Client: My target is an FR47-like protein from Bacillaceae, possibly just one domain of it. Its sequence: MYIVKANVNDAKALAHVHVDSWRETYEGIMPKEVLDKKSYEQREGLWRKILQEQQSHVYVAKTVAGKIIGFADGGKERTGSYEYEGELYAIYILKEYQRNQLGKRLLKAVAADLYKNGYQSMLVWVVANNPSKYFYEAVQGSFIDEKNIEELHVKEIAYGWKDIKILLI

My starting design is an 85-residue minibinder: MSPWDKFIEAMQEAKSEEEVVEALRRLLRELGLSEEDAEEVVRLFRKHFPNLASYALAGGGDDIFFFYRVARRIRRLIRQVRRSR

Predicted starting complex, target first:
């Protein structure tokens, strides 16, 4: 498996991986009506625009056969409310492929690209009941903040790297 | 469906900053703000979210969590504007 920067021709495959992985991740964590609102077509449209306009830094994991099975997406921190310049917007890997260190490799690819573009720090938000929070802790993410979202019955935790270079090692 | 639920849905469908701001204006009208107060909330919203274009176009299943964080900030801005009157 190998990791490369996404291009606009990847938009459809990205949308399918995104919707499928999102539903798998939040099954049993969020209300079903929230899960059912995701659309492959809407996601493809959004990915196409992001990739055409280079709105963020998107990396895909491909099998040797060229099948996209995971991605990571990052860019400028969206709120301006934290002392972190970059943000990991999303990272997803299809469940059957999650045991190949792909998460670390995808995170490293986004972090390297953000660093190359002048970002010296990064944060990520993760749902507390999502096991992925342990992944961020294992790669030396520091706790920043937590927020409850009562409408969804979840808590979110922000992890950050004040020195993004720690992710490049 | 509450005005806040409608706002969250509109945010999920928005494809530009202009669509986000229009959704916000609709929310503020439904909440009964005057046009003057609504435009002040919009001004403060743009100030607090200077990266709004990145937000509106960033993909991700995690965007719904971000939209709820945005809604919480809007509630604070509404209270701020109302207190200053």

Where does it sit?

Consultant: Across a mixed surface of the target: hydrophobic side chains such as Met30, Val127 and Leu152, charged ones such as Glu156, and a loop containing Arg78 and Thr79. Every structure and binding effect here is a computational call, not a measurement. Each mutant is compared with the template, meaning the best design so far.

Client: Which way does a mutant with D63L, F65S, R69E and R73M shift affinity?

Consultant: Sharply downward, by prediction, and it has no reliable pose. In the template, binder Phe65 sits among target Tyr26, Met30, Val127 and Leu152, while binder Arg69 pairs with target Glu156. Serine plausibly leaves that greasy pocket empty, and glutamate would face a like charge, but neither swap is isolated.

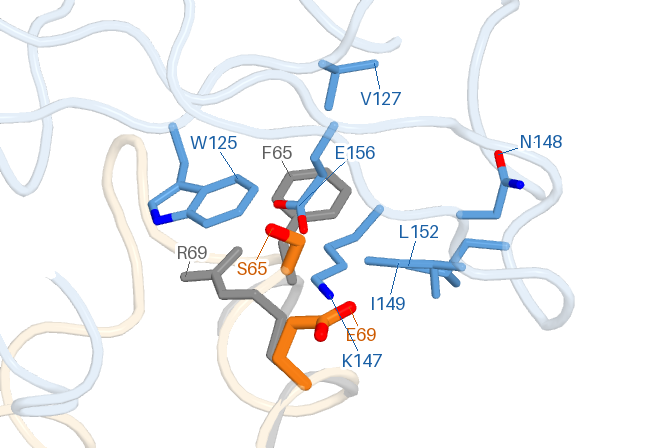
F65S and R69E are overlaid on the template's pose near target Val127, Leu152 and Glu156, with old side chains gray, new ones orange and target residues blue. Only one of the repeated predictions is pictured each time, with dashes for its possible hydrogen bonds; the description keeps to bonds found in a majority of the models.

Client: Consider E9I, F66Q and R72Q. Do they raise, lower or preserve binding?

Consultant: They lower predicted binding, and the placement is uncertain. Binder Phe66 lies against target Arg78 and Thr79, and binder Arg72 forms a salt bridge with target Glu150. Glutamines would give up both the ring and the charge. Binder Glu9 only grazes the target.

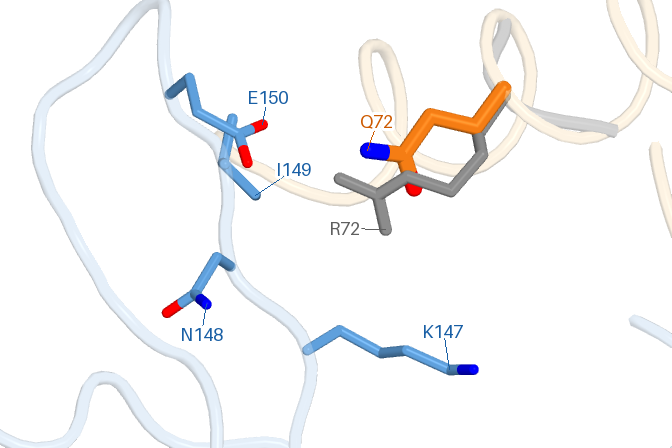
R72Q is overlaid on the template's pose beside target Asn148 and Glu150.

Client: Do G61R, F66L and A71R together damage the interface?

Consultant: Yes, binding likely suffers, with no dependable pose to inspect. Binder Gly61 hydrogen-bonds through its backbone to target His18 and Trp22, so a long side chain might disturb that fit. Binder Ala71 has no steady contact to lose. I can't divide the blame.

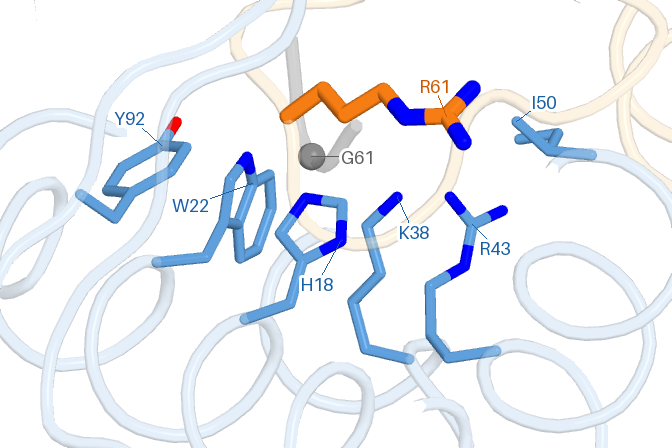
G61R is overlaid on the template's pose near target His18 and Trp22.

Client: Should I prioritize a mutant with F65L, F66L, R72H and R73D?

Consultant: Yes, predicted binding rises greatly, and this becomes the template. Binder Leu65 touches target Met30 and Glu156, Leu66 keeps target Arg78, and His72 keeps the hydrogen bond to target Asn148's backbone. Binder Asp73 forms a salt bridge with target Lys147, where arginine offered a like charge. Binder His48, Pro50 and Asn51 also gain contacts along the target's Thr79 to Ser81 loop. The credit belongs to the set.

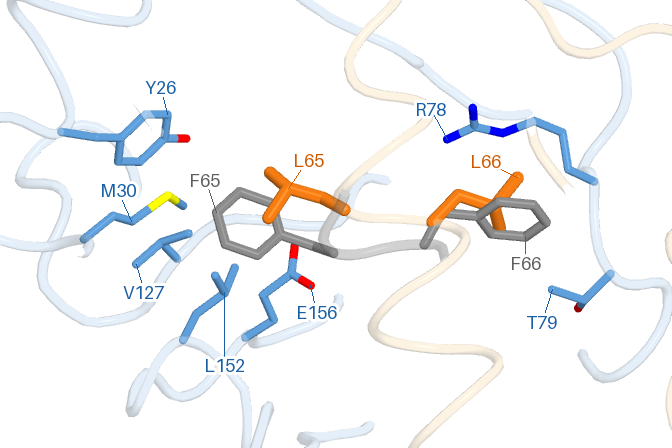
F65L and F66L are shown with target Met30, Arg78 and Glu156.

Client: Any binding benefit from D63A?

Consultant: No predicted benefit, no harm, so the template stays. Binder Asp63 loses its salt bridge with target Arg43, and alanine merely brushes target Arg78. That bridge appears dispensable.

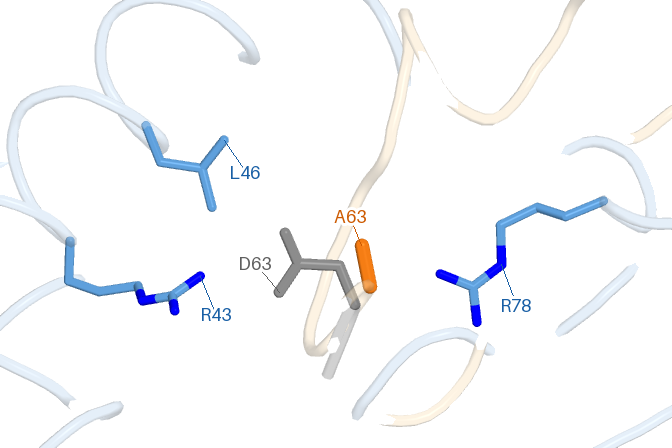
D63A is shown with target Arg43, Leu46 and Arg78.

Client: Predict the direction for G60R, D62E and R69F.

Consultant: Steeply downward; affinity likely drops, and no pose is trustworthy. Binder Arg69 bridges target Glu87 and Glu156, which phenylalanine cannot do. Lengthening binder Asp62 could also upset its hydrogen bonds to target His18 and Tyr92, and arginine may crowd the loop at binder Gly60.

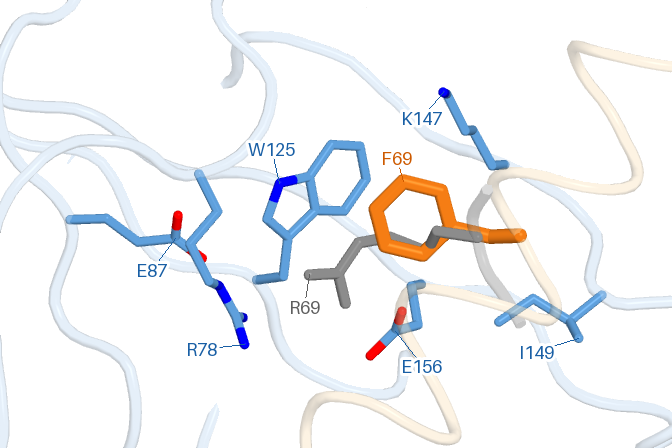
R69F is shown with target Glu87, Trp125 and Glu156.

Client: Does P50Y raise, lower or preserve binding?

Consultant: It lowers predicted binding a great deal. Binder Pro50 rests on target Gly80, whereas tyrosine only skims it and target Thr79. Binder Arg69 also loses touch with target Ile149. Proline's compact, rigid ring probably suits this close approach to the target's backbone.

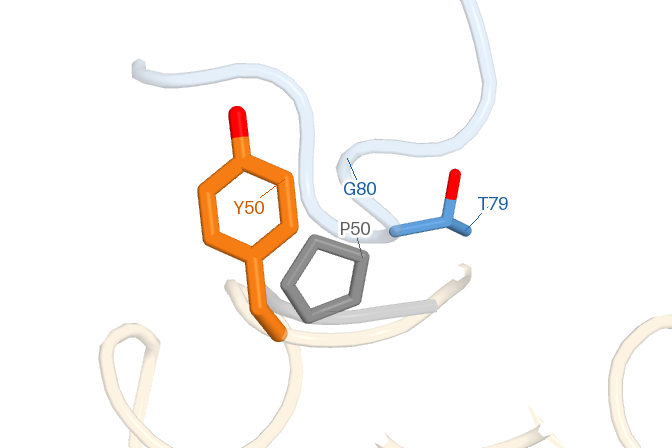
P50Y is shown beside target Thr79 and Gly80.

Client: Does A71R alone damage the interface?

Consultant: No, it likely benefits binding, and it joins the template. Binder Ala71 hardly reaches target Glu151, and the arginine lands near target Lys37, a like charge, which doesn't explain a gain. The effect may be indirect: binder Leu52 now meets target Arg78, while binder Ile64 and Tyr68 reach target Lys38 and Lys37, respectively.

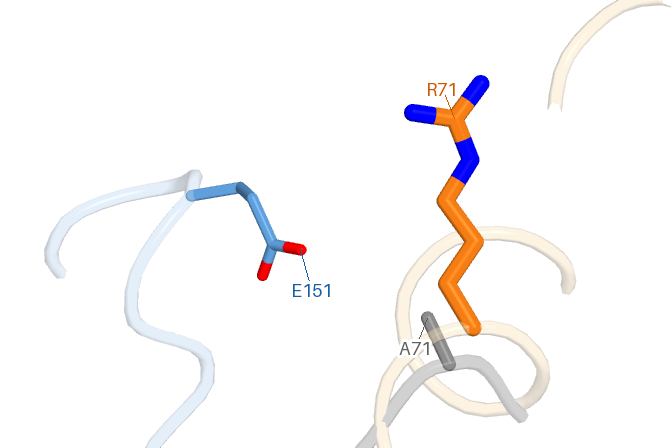
A71R is shown with target Glu151.

Client: Should I prioritize F49Y, P50F, L52I and L65V?

Consultant: No, predicted binding falls heavily, and the binder has no settled position. An aromatic again replaces binder Pro50, echoing P50Y. Valine may also be too short to reach target Trp22 and Met30 as binder Leu65 does. The other swaps alter binder contacts with the target's Arg78 loop, so several causes are possible.

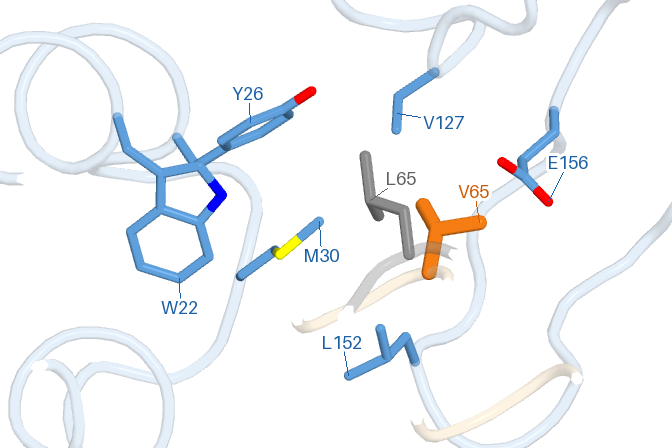
L65V is shown with target Trp22 and Met30.

Client: Any benefit from N51R, L65V, R69H and R75Q?

Consultant: None. They're a serious predicted liability, without a credible pose. Binder Asn51 hydrogen-bonds to the backbone of target Glu77 and Thr79, a fit arginine may not match. Binder Arg69 and Arg75 would give up salt bridges with target Glu156 and Glu151, and binder Leu65 is shortened again.

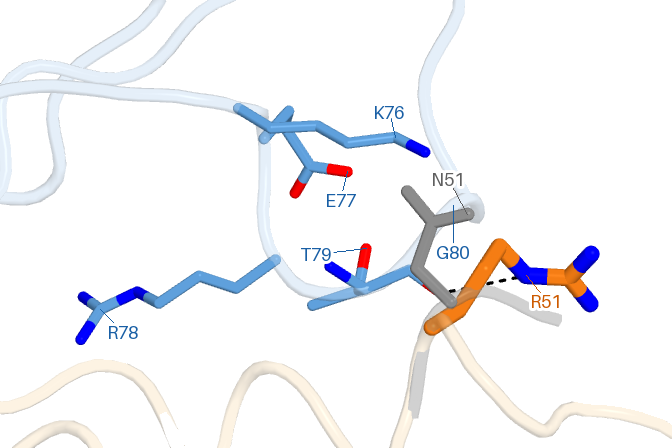
N51R is shown with target Glu77, Thr79 and Gly80.

Client: Which way do F49T, Y55G and G61R shift affinity?

Consultant: Upward; affinity likely rises, and all three enter the template. Binder Gly61 offered a backbone hydrogen bond to target Asp73. Arg61 forms a salt bridge with that aspartate, hydrogen-bonds to target Ser56 and lies against target Ile50 and Tyr89. Binder Asp62 trades target Tyr92 for a bridge to Arg43, and binder Asp63 switches to target Arg78. Binder Thr49 and Gly55 make little or no contact, but may reshape the chain.

G61R, F66L and A71R, unfavorable together in the starting design, are now all present, so context evidently matters.

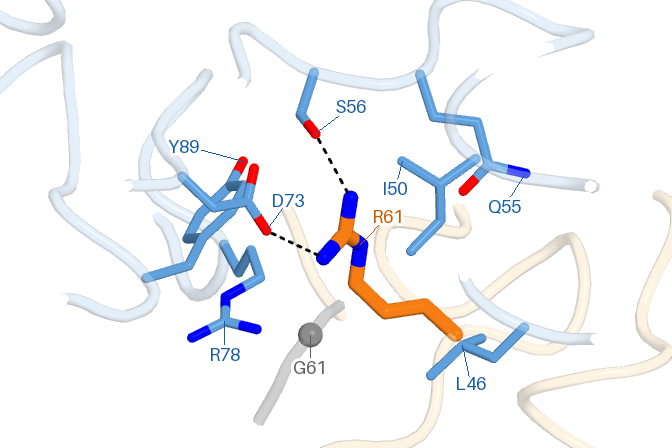
G61R is shown near target Ser56, Asp73 and Tyr89, with the old binder overlaid on the new pose.

Client: Consider L52V. What happens to binding?

Consultant: It's predicted to be preserved, and the template is unchanged. Binder Leu52 has packing contacts and backbone hydrogen bonds with target Arg78 and Thr79. Valine keeps only the packing against Thr79, which apparently suffices.

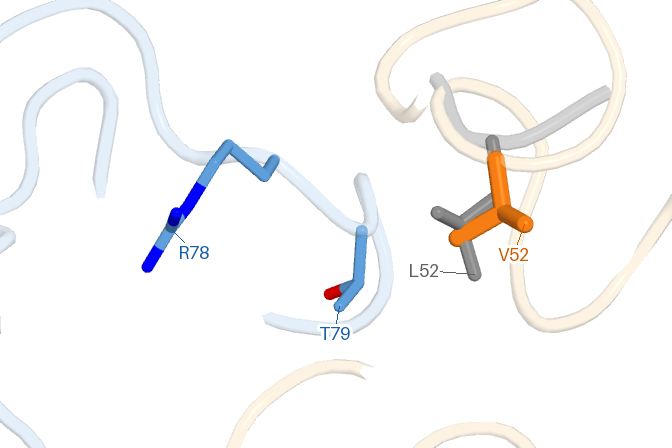
L52V is shown with target Arg78 and Thr79.

Client: Does R71S damage the interface?

Consultant: Yes, binding likely suffers. Both side chains only graze target Glu151, so direct contacts don't explain it. Binder Leu52 and Ala56 lose packing against the target's Arg78 loop, though binder Leu57 gains some. As with A71R, arginine may help by influencing how the binder sits.

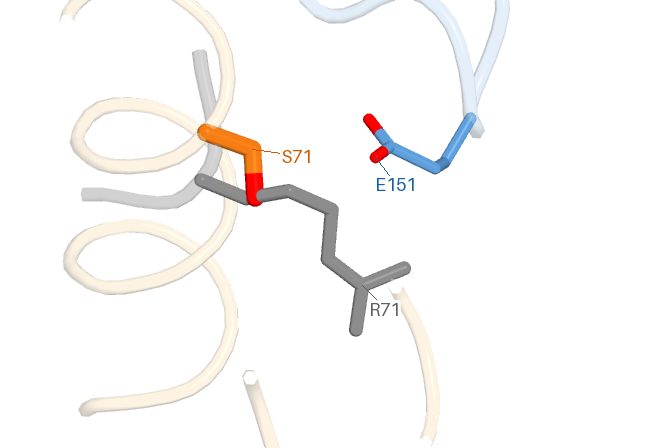
R71S is shown with target Glu151.

Client: Should I prioritize N51Y?

Consultant: No, predicted binding falls sharply. Tyrosine adds contact with target Lys76 but loses binder Asn51's hydrogen bond to the backbone of target Glu77. Neighboring binder Leu52 also loses its backbone bond to target Thr79. A small polar side chain seems to fit this loop better than a bulky ring.

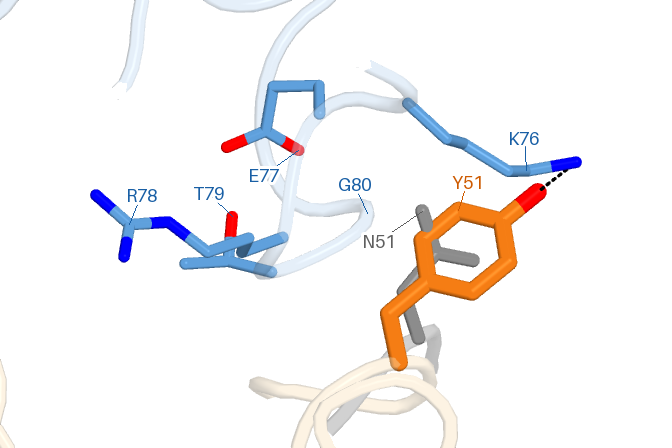
N51Y is shown along the target from Lys76 to Gly80.

Client: Any benefit from D62N, L65F and R69S?

Consultant: None; the predicted loss is large. Binder Asn62 gives up the salt bridge with target Arg43. Binder Ser69 hydrogen-bonds to target Lys147 but abandons the bridges to Glu87 and Glu156. Binder Phe65 gains target Tyr26 and Leu152 while losing Trp22. Lost charge pairing is a plausible cause, though no swap is isolated.

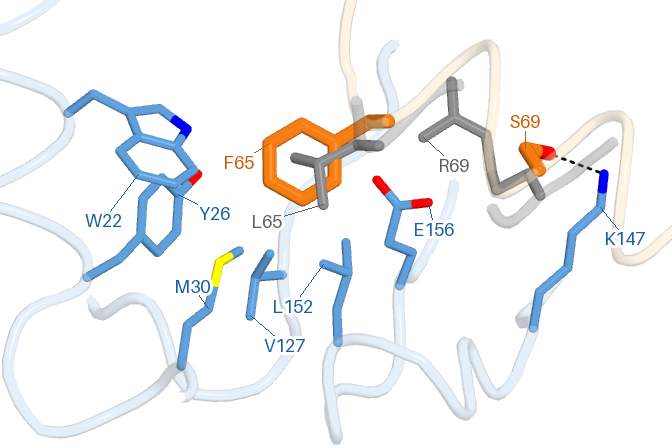
L65F and R69S are shown with target Trp22, Tyr26, Lys147 and Glu156.

Client: Predict the direction for N51H, Y68E, H72L and R75T.

Consultant: Far downward in predicted affinity, with no convincing pose. Binder Asn51 is replaced again. Glutamate would put a negative charge beside target Glu151, where binder Tyr68 also covers target Ile149 and Leu152, and threonine removes binder Arg75's bridge to Glu151. Leucine may also alter binder His72's fit against target Lys147.

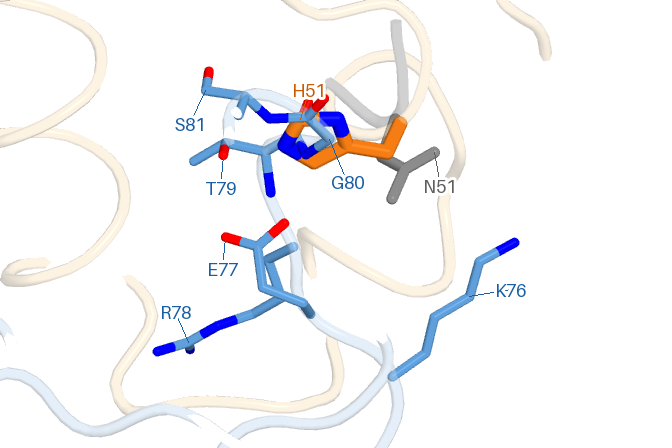
N51H is overlaid on the template's pose along target Lys76 to Ser81.

Client: Do W4F, R61G and Y68F raise, lower or preserve binding?

Consultant: They're expected to preserve it, so the template stays. Binder position 4 makes no steady contact either way, and binder Phe68 still rests on target Glu151 and Leu152. Binder Gly61 hydrogen-bonds through its backbone to target Asp73 and Arg78, while binder Asp62 returns to target Tyr92. The loop seems to have an alternative fit, which cautions against crediting Arg61 alone for the earlier gain.

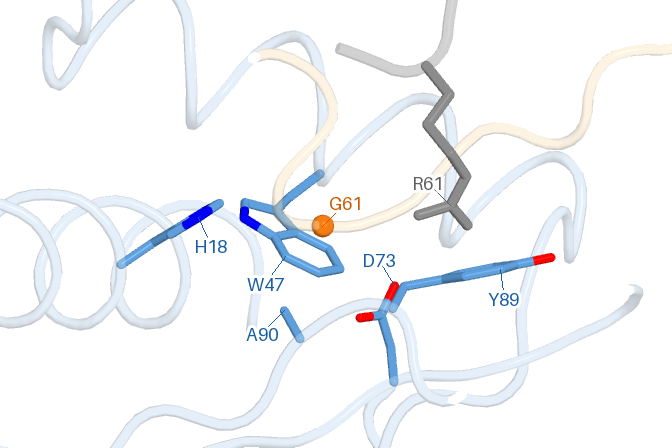
R61G is shown near target Asp73 and Tyr89, with the old binder overlaid on the new pose.

Client: Which design is best overall?

Consultant: The template carrying F49T, Y55G, G61R, F65L, F66L, A71R, R72H and R73D. It has a confidently modelled interface and far better predicted binding than the start: MSPWDKFIEAMQEAKSEEEVVEALRRLLRELGLSEEDAEEVVRLFRKHTPNLASGALAGGRDDILLFYRVRHDIRRLIRQVRRSR

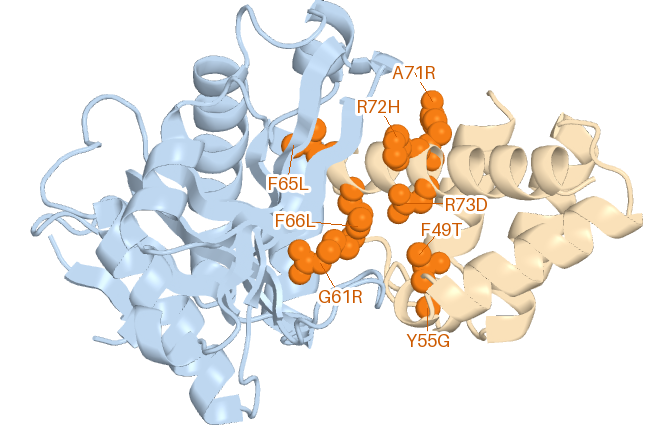
The final complex shows the target in pale blue and the binder in pale orange, with side chains that differ from the start as orange spheres.

Client: So what does this target want from a binder?

Consultant: The predictions favor a close fit to the target's Glu77 to Ser81 loop, using compact Pro50 and polar Asn51 on the binder. They also favor binder Arg71, although its role looks indirect.

Evidence from combined swaps is less certain. It points to leucine at binder position 65 against target Trp22, Met30 and Val127, and an aromatic at 68 beside target Leu152. It also supports complementary charges: binder Arg69 with target Glu87 and Glu156, binder Asp73 with target Lys147, binder Arg75 with target Glu151, and binder Asp62 near target Arg43.

Binder positions 52, 61 and 63 show some tolerance. The predictions argue against bulky rings at 50 or 51, small side chains at 65 or 71, and removing the positive charge at 69.